Engineer: The target is a TrmB N-terminal domain-containing transcription regulator, possibly just one domain of it, and the binder is an antibody Fv.

Target: MKDYCAVWTRTLKTLYNLTDNDAKVFNTLCNECEATVESIAELLHKDRSVVQKSIKKLMDHGLVVRDSIVCEKGRYYVYRLPSQTKLRKQVLSRLRTFNQEVKNVLDILNRNT

Starting design: VH: QVQLQESGAEVMKPGASVKISCKATGYTFKSYDIEWMKQRPGGGLEYIGEIDPRDGDTYYNEKFKGKATFTADTSSNTAYMQLSSLTSEDSAVYYCARDDGPFAYWGQGTTLTVSS VL: DIELTQSPATLSVTPGDSVSLSCRASQSVYFFLHWYQQKSHEPPRLLIKYASKRESGIPSRFSGSGSGTDFTLSINSVETEDFGMYFCGQNFDLTTTFGGGTKLEIK

This is the structural model for those sequences.
Amino acid sequence: MKDYCAVWTRTLKTLYNLTDNDAKVFNTLCNECEATVESIAELLHKDRSVVQKSIKKLMDHGLVVRDSIVCEKGRYYVYRLPSQTKLRKQVLSRLRTFNQEVKNVLDILNRNT
Amino acid sequence: QVQLQESGAEVMKPGASVKISCKATGYTFKSYDIEWMKQRPGGGLEYIGEIDPRDGDTYYNEKFKGKATFTADTSSNTAYMQLSSLTSEDSAVYYCARDDGPFAYWGQGTTLTVSS
Amino acid sequence: DIELTQSPATLSVTPGDSVSLSCRASQSVYFFLHWYQQKSHEPPRLLIKYASKRESGIPSRFSGSGSGTDFTLSINSVETEDFGMYFCGQNFDLTTTFGGGTKLEIK
Repeated sequence: MKDYCAVWTRTLKTLYNLTDNDAKVFNTLCNECEATVESIAELLHKDRSVVQKSIKKLMDHGLVVRDSIVCEKGRYYVYRLPSQTKLRKQVLSRLRTFNQEVKNVLDILNRNT
Repeated sequence: QVQLQESGAEVMKPGASVKISCKATGYTFKSYDIEWMKQRPGGGLEYIGEIDPRDGDTYYNEKFKGKATFTADTSSNTAYMQLSSLTSEDSAVYYCARDDGPFAYWGQGTTLTVSS
Repeated sequence: DIELTQSPATLSVTPGDSVSLSCRASQSVYFFLHWYQQKSHEPPRLLIKYASKRESGIPSRFSGSGSGTDFTLSINSVETEDFGMYFCGQNFDLTTTFGGGTKLEIK
């Protein structure tokens, strides 16, 4: 059981302002080793286009990575999470930025009082 | 049934090098980083660093740069830590652990004794 | 590095007592604080993850609280198998750090 997937999904949804669909796609990949857009869409009972949009958003945030697989009919993509450490690095970077902005605001307020 | 099995205890002379192994079973080895910790007798735990077995990416605590070197062999599901230029300060128990965020799965520990 | 300071260093109690162990971080680790138990000649055992979530298989007498810089591990009605060392550890920062430990011993 990966109860930390639920904790991480909830946290990331808030931190990255994810939609419910984005969060469901992330949680699916957290519980599966890797998946295609087609398999995620089947698991979630969603259109491929909805899943692809969420995957693009997650990839833009560094929360999902893509592997390209070449076969005789062309190329297809498999999606997965980065390693736990790389995911943590991404989240820590985002959290550090926020923490620094709060400190900067507090410093400005102190200078003006 | 996640299990991390470390190699056996080592007795080494100062100046030598040692390689400790950590064999993973019961999960997809490439999916989780392997971390390494040091614990001296009566002391607390020190984080040495970690390796991502999928791409070989490493991170080292600054204190251990130049002392520890990590590798991983995905064909045997085994992570390795090499400690170089051993001194008596390297005498400790060394643990590997799987990085789940917290560390729920640990190896049994490898005791290293460095003596003249 | 984020320093974790545990107190007290030693806590002597009688089985049946309830106790609290403290861990303080030198800067905020938010909820990225975990508690471990270690008995002699054994690897650490994860008790509490993310400040307050009990790990599967851990007795309900163990609980965690706190966030940011101040964290507490509580043991309600200590049992004889609970004696040993307790460490906090943070992985908010890229360099994981651990507290110096609290020894829970029989009075």

How does it sit?

Analyst: The prediction finds no reliable placement for it. Every structure and effect here is computed, with no binding measurements behind it. H: and L: mark the binder's heavy and light chains, each numbered sequentially, and unprefixed residues belong to the target.

Engineer: Round 1 makes H:D100→E in CDR-H3 and L:F32→E in CDR-L1, where neither old residue has a known contact. Explain what that does to binding.

Analyst: It impairs predicted binding. The binder is still unplaced, so there are no contacts to explain why.

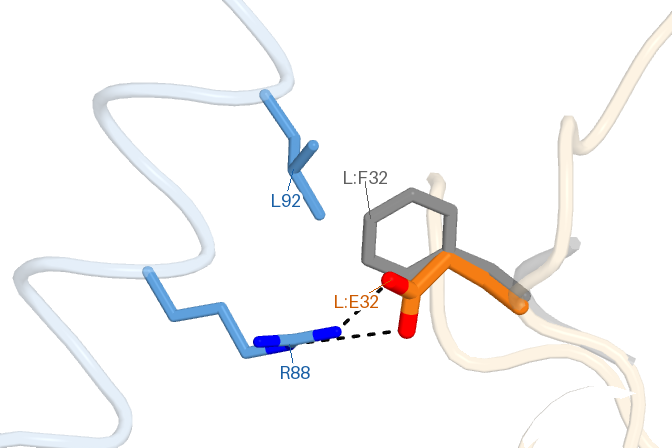
L:F32→E near target R88 and L92, with the old binder laid onto the new pose; close-ups show old side chains gray, new ones orange and target residues blue. In every panel, a dashed line is a polar contact in that particular model; some don't hold up in repeat predictions, and the text doesn't count them.

Engineer: Would a variant with L:F31→H in CDR-L1 and L:N91→Y in CDR-L3, again without known contacts, bind less well than the parent sequence, our best so far?

Analyst: Yes, less well, by prediction. Neither new ring finds a dependable partner, and the starting design stays.

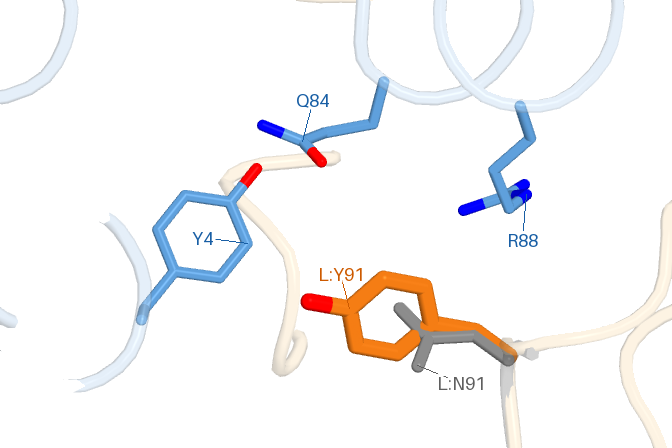
L:N91→Y near target Y4, Q84 and R88, with the old binder laid onto the new pose.

Engineer: Would H:S31→F in CDR-H1, with H:D100→E and H:G101→Y in CDR-H3, hurt how the binder sticks? None of these has an established contact.

Analyst: Yes, it's predicted to hurt. Despite two added aromatic rings, no settled pose appears.

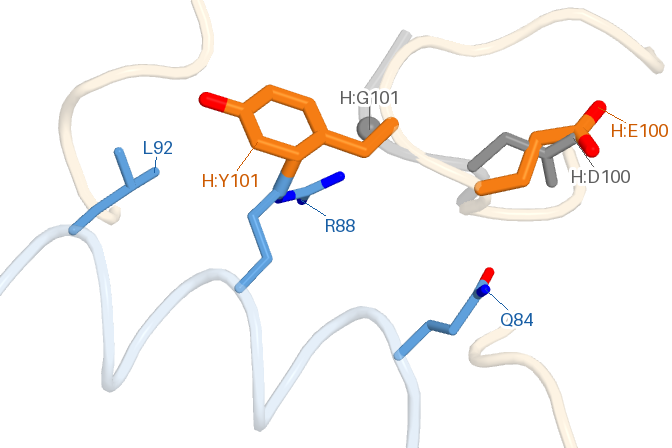
H:G101→Y and H:D100→E near target Q84, R88 and L92, with the old binder laid onto the new pose.

Engineer: Should I expect H:G101→Y with L:F32→E, both at still unplaced positions, to boost binding?

Analyst: No, expect a decline. The pose remains uncertain, leaving the cause open.

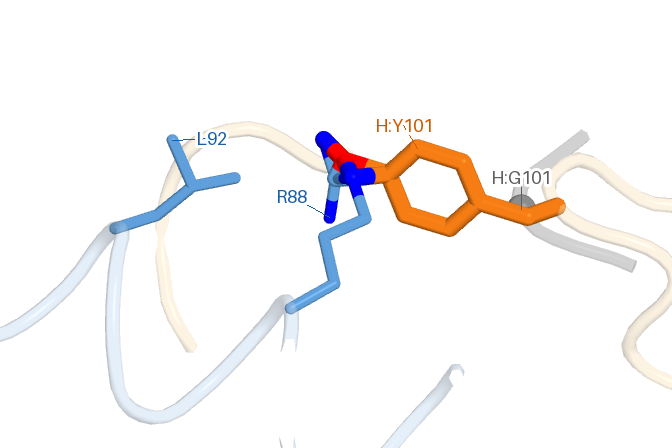
H:G101→Y near target R88 and L92, with the old binder laid onto the new pose.

Engineer: Round 5 combines H:E50→T in CDR-H2 with H:D100→E and H:G101→Y, none with a defined partner beforehand. What happens?

Analyst: Predicted binding improves, and this becomes the parent sequence. A pose emerges with H:Y101 against Y4 and Q84, H:E100 grazing both, and H:T50 brushing T85. The tyrosine plausibly supplies a packing surface that glycine lacks. Yet round 3 has the same CDR-H3 pair, so the context matters: adding H:T50, omitting H:F31, or both.

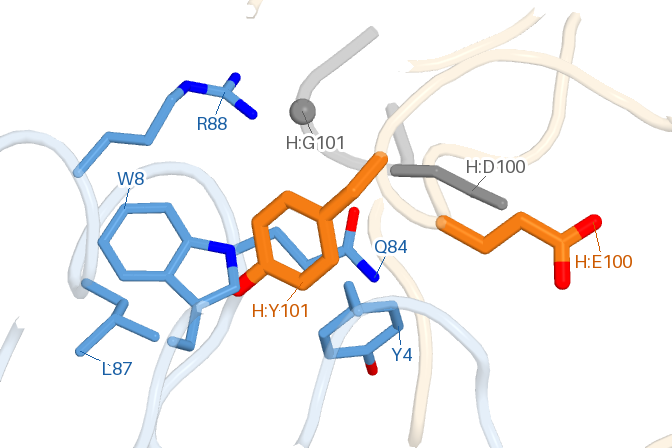
H:G101→Y and H:D100→E with target Y4, W8, Q84, L87 and R88.

Engineer: Next come H:S31→F, L:F32→E and L:N91→L. The serine grazes C33, the phenylalanine rests on W8 and the asparagine just reaches R88. Would this bind less well than the parent sequence?

Analyst: Yes, far less well in the model, and the pose dissolves. Putting a charge against tryptophan in place of an aromatic ring is a likely cost, though the three mutations aren't separated.

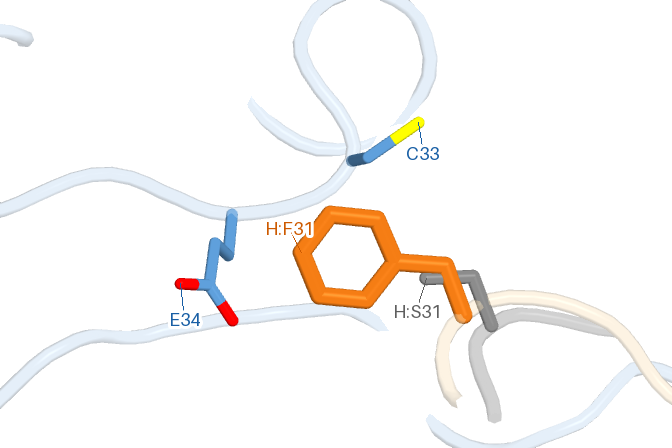
H:S31→F with target C33 and E34.

Engineer: H:Y101 lies against Y4 and Q84, and L:F32 against W8. Would H:Y101→F with L:F32→H hurt?

Analyst: Yes, the prediction is weaker binding, with no dependable pose. Both positions stay aromatic, so a ring alone seems insufficient. The lost hydroxyl or the smaller, more polar histidine could be responsible.

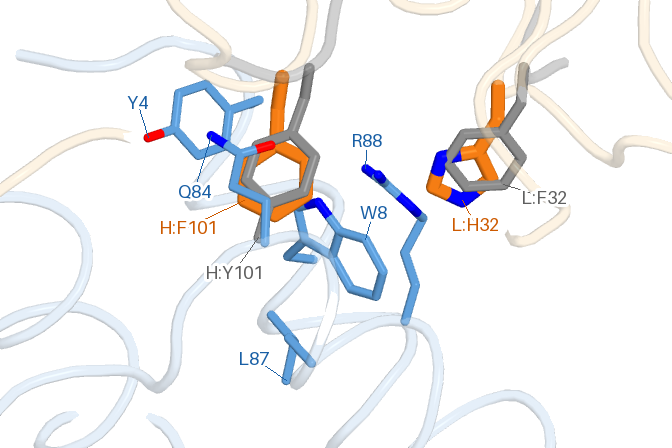
H:Y101→F and L:F32→H with target Y4, W8, Q84, L87 and R88.

Engineer: Should I expect a boost from H:S31→F with L:F92→M? The serine skims C33, while L:F92, in CDR-L3, packs against L92.

Analyst: No, expect a steep decline and an unplaced binder. Flexible methionine may cover that helical leucine less well than a rigid ring, but H:F31 could contribute too.

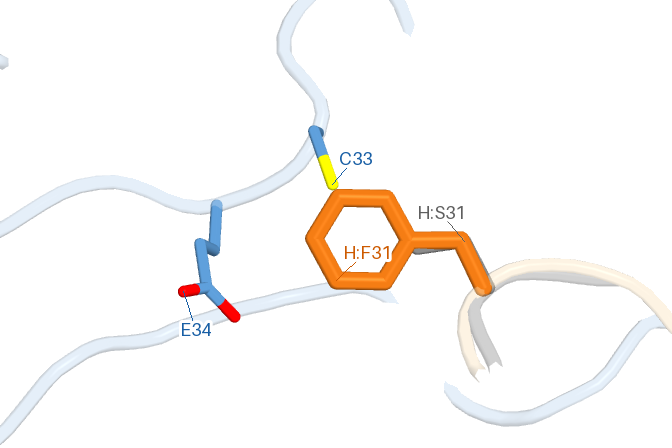
H:S31→F near target C33 and E34, with the variant laid onto the earlier pose.

Engineer: Round 9 makes H:D55→F, L:F31→D and L:F92→M. H:D55, in CDR-H2, forms a salt bridge with K86, and the phenylalanines touch V7 and L92 respectively. Explain the effect.

Analyst: It severely impairs predicted binding, and no clear pose survives. A charge pair and two hydrophobic contacts are disturbed at once, and aspartate is a poor partner for valine, so there are several possible causes.

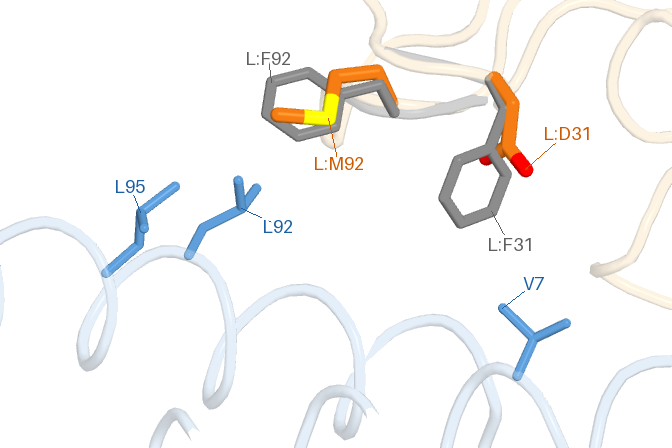
L:F92→M and L:F31→D near target V7, L92 and L95, with the variant laid onto the earlier pose.

Engineer: Would L:F32→E with L:F92→M, replacing the rings on W8 and L92, bind less well?

Analyst: Yes, much less well, according to the prediction. The binder loses its placement, which suggests these nonpolar helix surfaces need hydrophobic cover from the light chain.

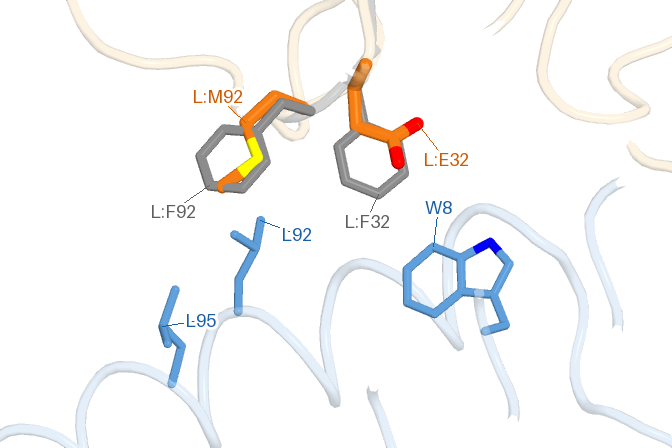
L:F92→M and L:F32→E near target W8, L92 and L95, with the variant laid onto the earlier pose.

Engineer: L:F31 touches V7, and L:L94, in CDR-L3, nestles against R88, K89 and L92. Would L:F31→L with L:L94→Q hurt?

Analyst: Yes, it's predicted to hurt badly, leaving the pose uncertain. Arginine and lysine have greasy stems that may suit leucine better than glutamine, though the lost ring at L:31 might also matter.

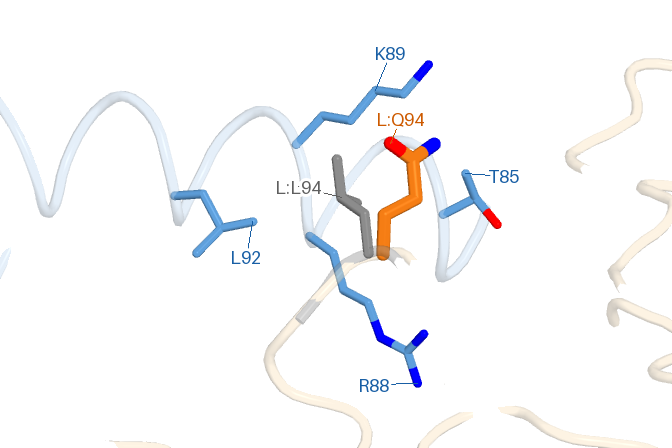
L:L94→Q with target T85, R88, K89 and L92.

Engineer: Should I expect H:D33→N with H:Y101→A to boost binding? H:D33, in CDR-H1, hydrogen-bonds to T85's side chain and backbone, and H:Y101 meets Y4 and Q84.

Analyst: No, expect a large drop, with no stable placement. Alanine cannot fill the tyrosine's space, and asparagine is a weaker hydrogen-bond acceptor than aspartate. Either could undo the fit.

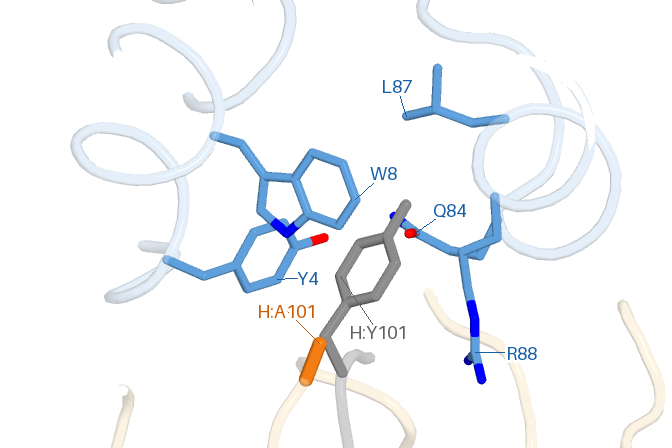
H:Y101→A with target Y4, W8, Q84, L87 and R88.

Engineer: Round 13 pairs H:P102→S in CDR-H3 with L:N91→L. The proline has no consistent target contact, and the asparagine only brushes R88. What does that do?

Analyst: It greatly enhances predicted binding, so both mutations enter the parent sequence. Their own contacts don't explain it: H:S102 has no steady partner, and L:L91 still just brushes R88. Elsewhere, hydrogen bonds form from the H:S31 backbone to Q84, H:Y32 to Y4 and H:D33 to S83, while the H:D99 backbone loses one to Q84. Perhaps the loops settle differently, but neither mutation can take the credit alone.

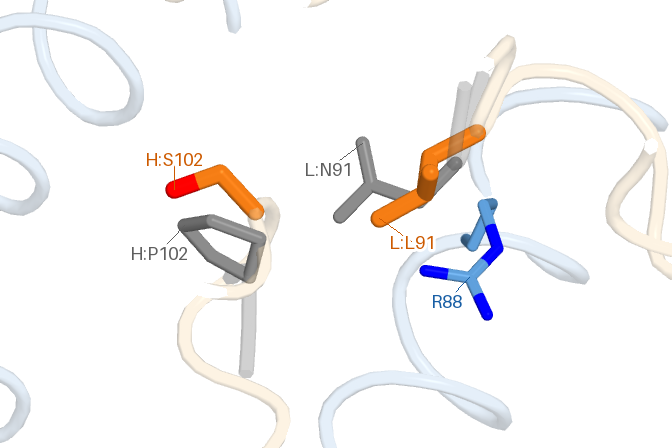
L:N91→L and H:P102→S with target R88.

Engineer: Now H:S31→N, L:Y50→K and L:F92→I. The serine's backbone bonds to Q84. L:Y50, in CDR-L2, leans on V7 and hydrogen-bonds to W8, and L:F92 covers L92 and L95. Would this bind less well?

Analyst: Yes, the model has it far weaker and without a trustworthy pose. Asparagine could keep a backbone bond, so I suspect the two lost rings, particularly with lysine bringing charge to a nonpolar patch.

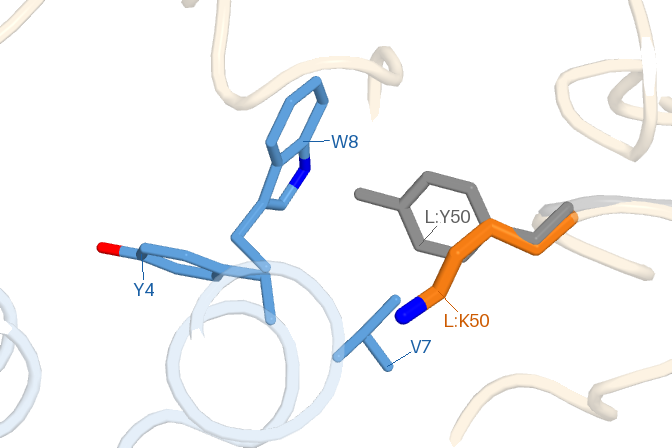
L:Y50→K near target Y4, V7 and W8, with the variant laid onto the earlier pose.

Engineer: Would H:R54→Y, H:Y101→G and L:F92→L hurt? H:R54, in CDR-H2, lies against the similarly charged R80. H:Y101 now contacts Y4, W8, Q84 and L87, and L:F92 spans L92 and L95.

Analyst: Yes, it's predicted to hurt, although a pose persists. H:Y54 packs and hydrogen-bonds with D67 and R80, but H:G101 only grazes Q84 and R88, and L:L92 keeps L92 without L95. CDR-H1 loses hydrogen bonds to Q84 and Y4. The light chain gains contacts with D3 and R88, while L:K53 nears the positive R10. The lost packing probably outweighs any benefit from H:Y54.

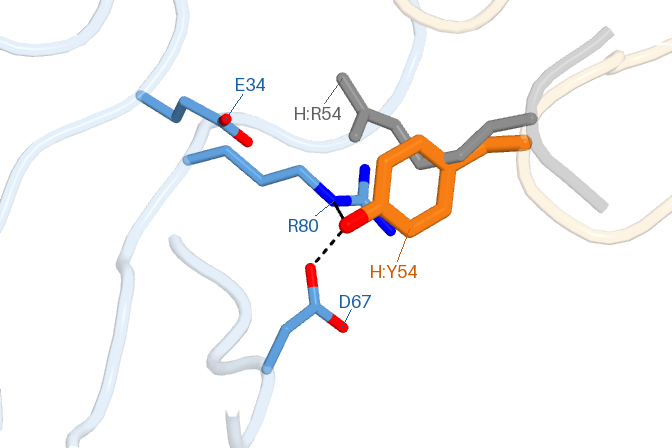
H:R54→Y with target E34, D67 and R80.

Engineer: Should I expect a boost from H:S31→F with H:D55→S? The serine has its backbone bond to Q84, and the aspartate its salt bridge with K86.

Analyst: Yes, a boost is likely, and this becomes the parent sequence. H:F31 keeps the backbone bond and adds packing against C33 and E34, while H:S55 has no lasting contact. The new packing may compensate for the lost bridge, and H:D57 pairs with K86 in this design. Since H:F31 also appears in losing rounds, any benefit seems to depend on the accompanying residues.

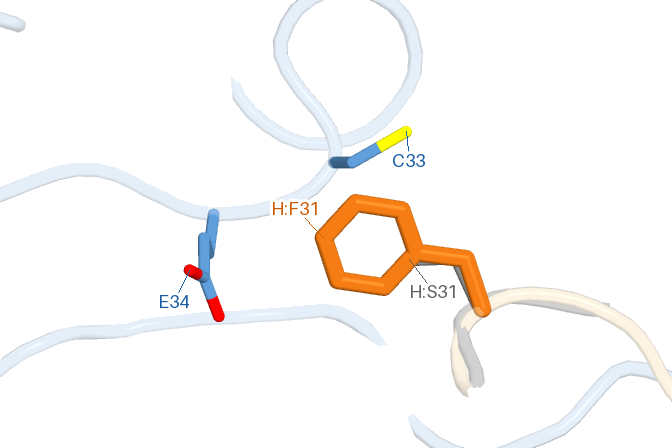
H:S31→F with target C33 and E34.

Engineer: Round 17 makes H:Y101→S and L:K53→V. The tyrosine sits among Y4, W8, Q84 and L87, and the CDR-L2 lysine rests on D3. Explain the effect.

Analyst: It sharply impairs predicted binding, and the pose is lost. Serine keeps a hydroxyl but presumably cannot span that site, while valine removes a positive charge beside an aspartate.

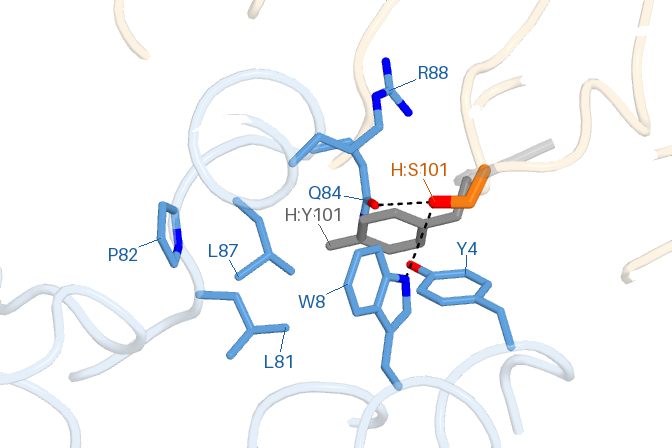
H:Y101→S with target Y4, W8, L81, P82, Q84, L87 and R88.

Engineer: Which design is best overall?

Analyst: Round 16's, with a confidently modelled interface and far better predicted binding than the start. It carries H:S31→F, H:E50→T, H:D55→S, H:D100→E, H:G101→Y, H:P102→S and L:N91→L.

Final design: VH: QVQLQESGAEVMKPGASVKISCKATGYTFKFYDIEWMKQRPGGGLEYIGTIDPRSGDTYYNEKFKGKATFTADTSSNTAYMQLSSLTSEDSAVYYCARDEYSFAYWGQGTTLTVSS VL: DIELTQSPATLSVTPGDSVSLSCRASQSVYFFLHWYQQKSHEPPRLLIKYASKRESGIPSRFSGSGSGTDFTLSINSVETEDFGMYFCGQLFDLTTTFGGGTKLEIK

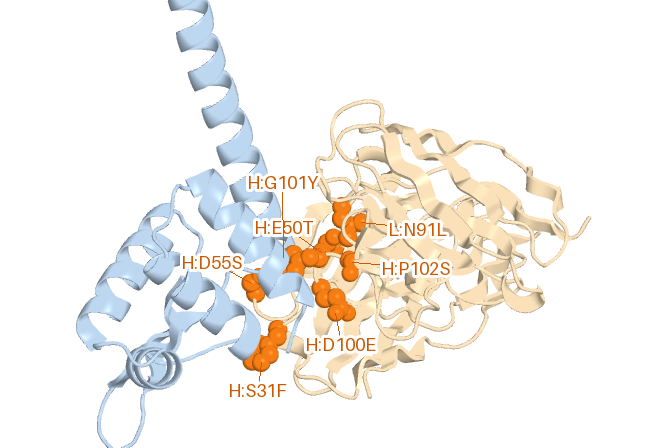
The final complex, with the target pale blue, the binder pale orange and side chains that differ from the start as orange spheres.

Engineer: So what does this target want from a binder?

Analyst: The predictions favor aromatic and hydrophobic cover for its helices: tyrosine at H:101 among Y4, W8, Q84 and L87, L:F32 on W8, L:Y50 on Y4 and V7, L:F92 on L92 and L95, and L:L94 on K89. H:F31 adds packing at C33 and E34.

Polar partners complete the modelled fit. H:D33 hydrogen-bonds across S83 to T85, and H:Y32 to Y4. Acidic H:E35 and H:D99 meet R88, and H:D57 meets K86, while basic H:R54 and L:K49 pair with D67 and D3. The pair H:S102 and L:L91 is also favored, apparently for indirect reasons.

The predictions argue against shrinking H:Y101, replacing L:F92 with an aliphatic side chain, or putting charge at L:32 or L:50. Because every round changes several residues, these preferences are inferences from combinations.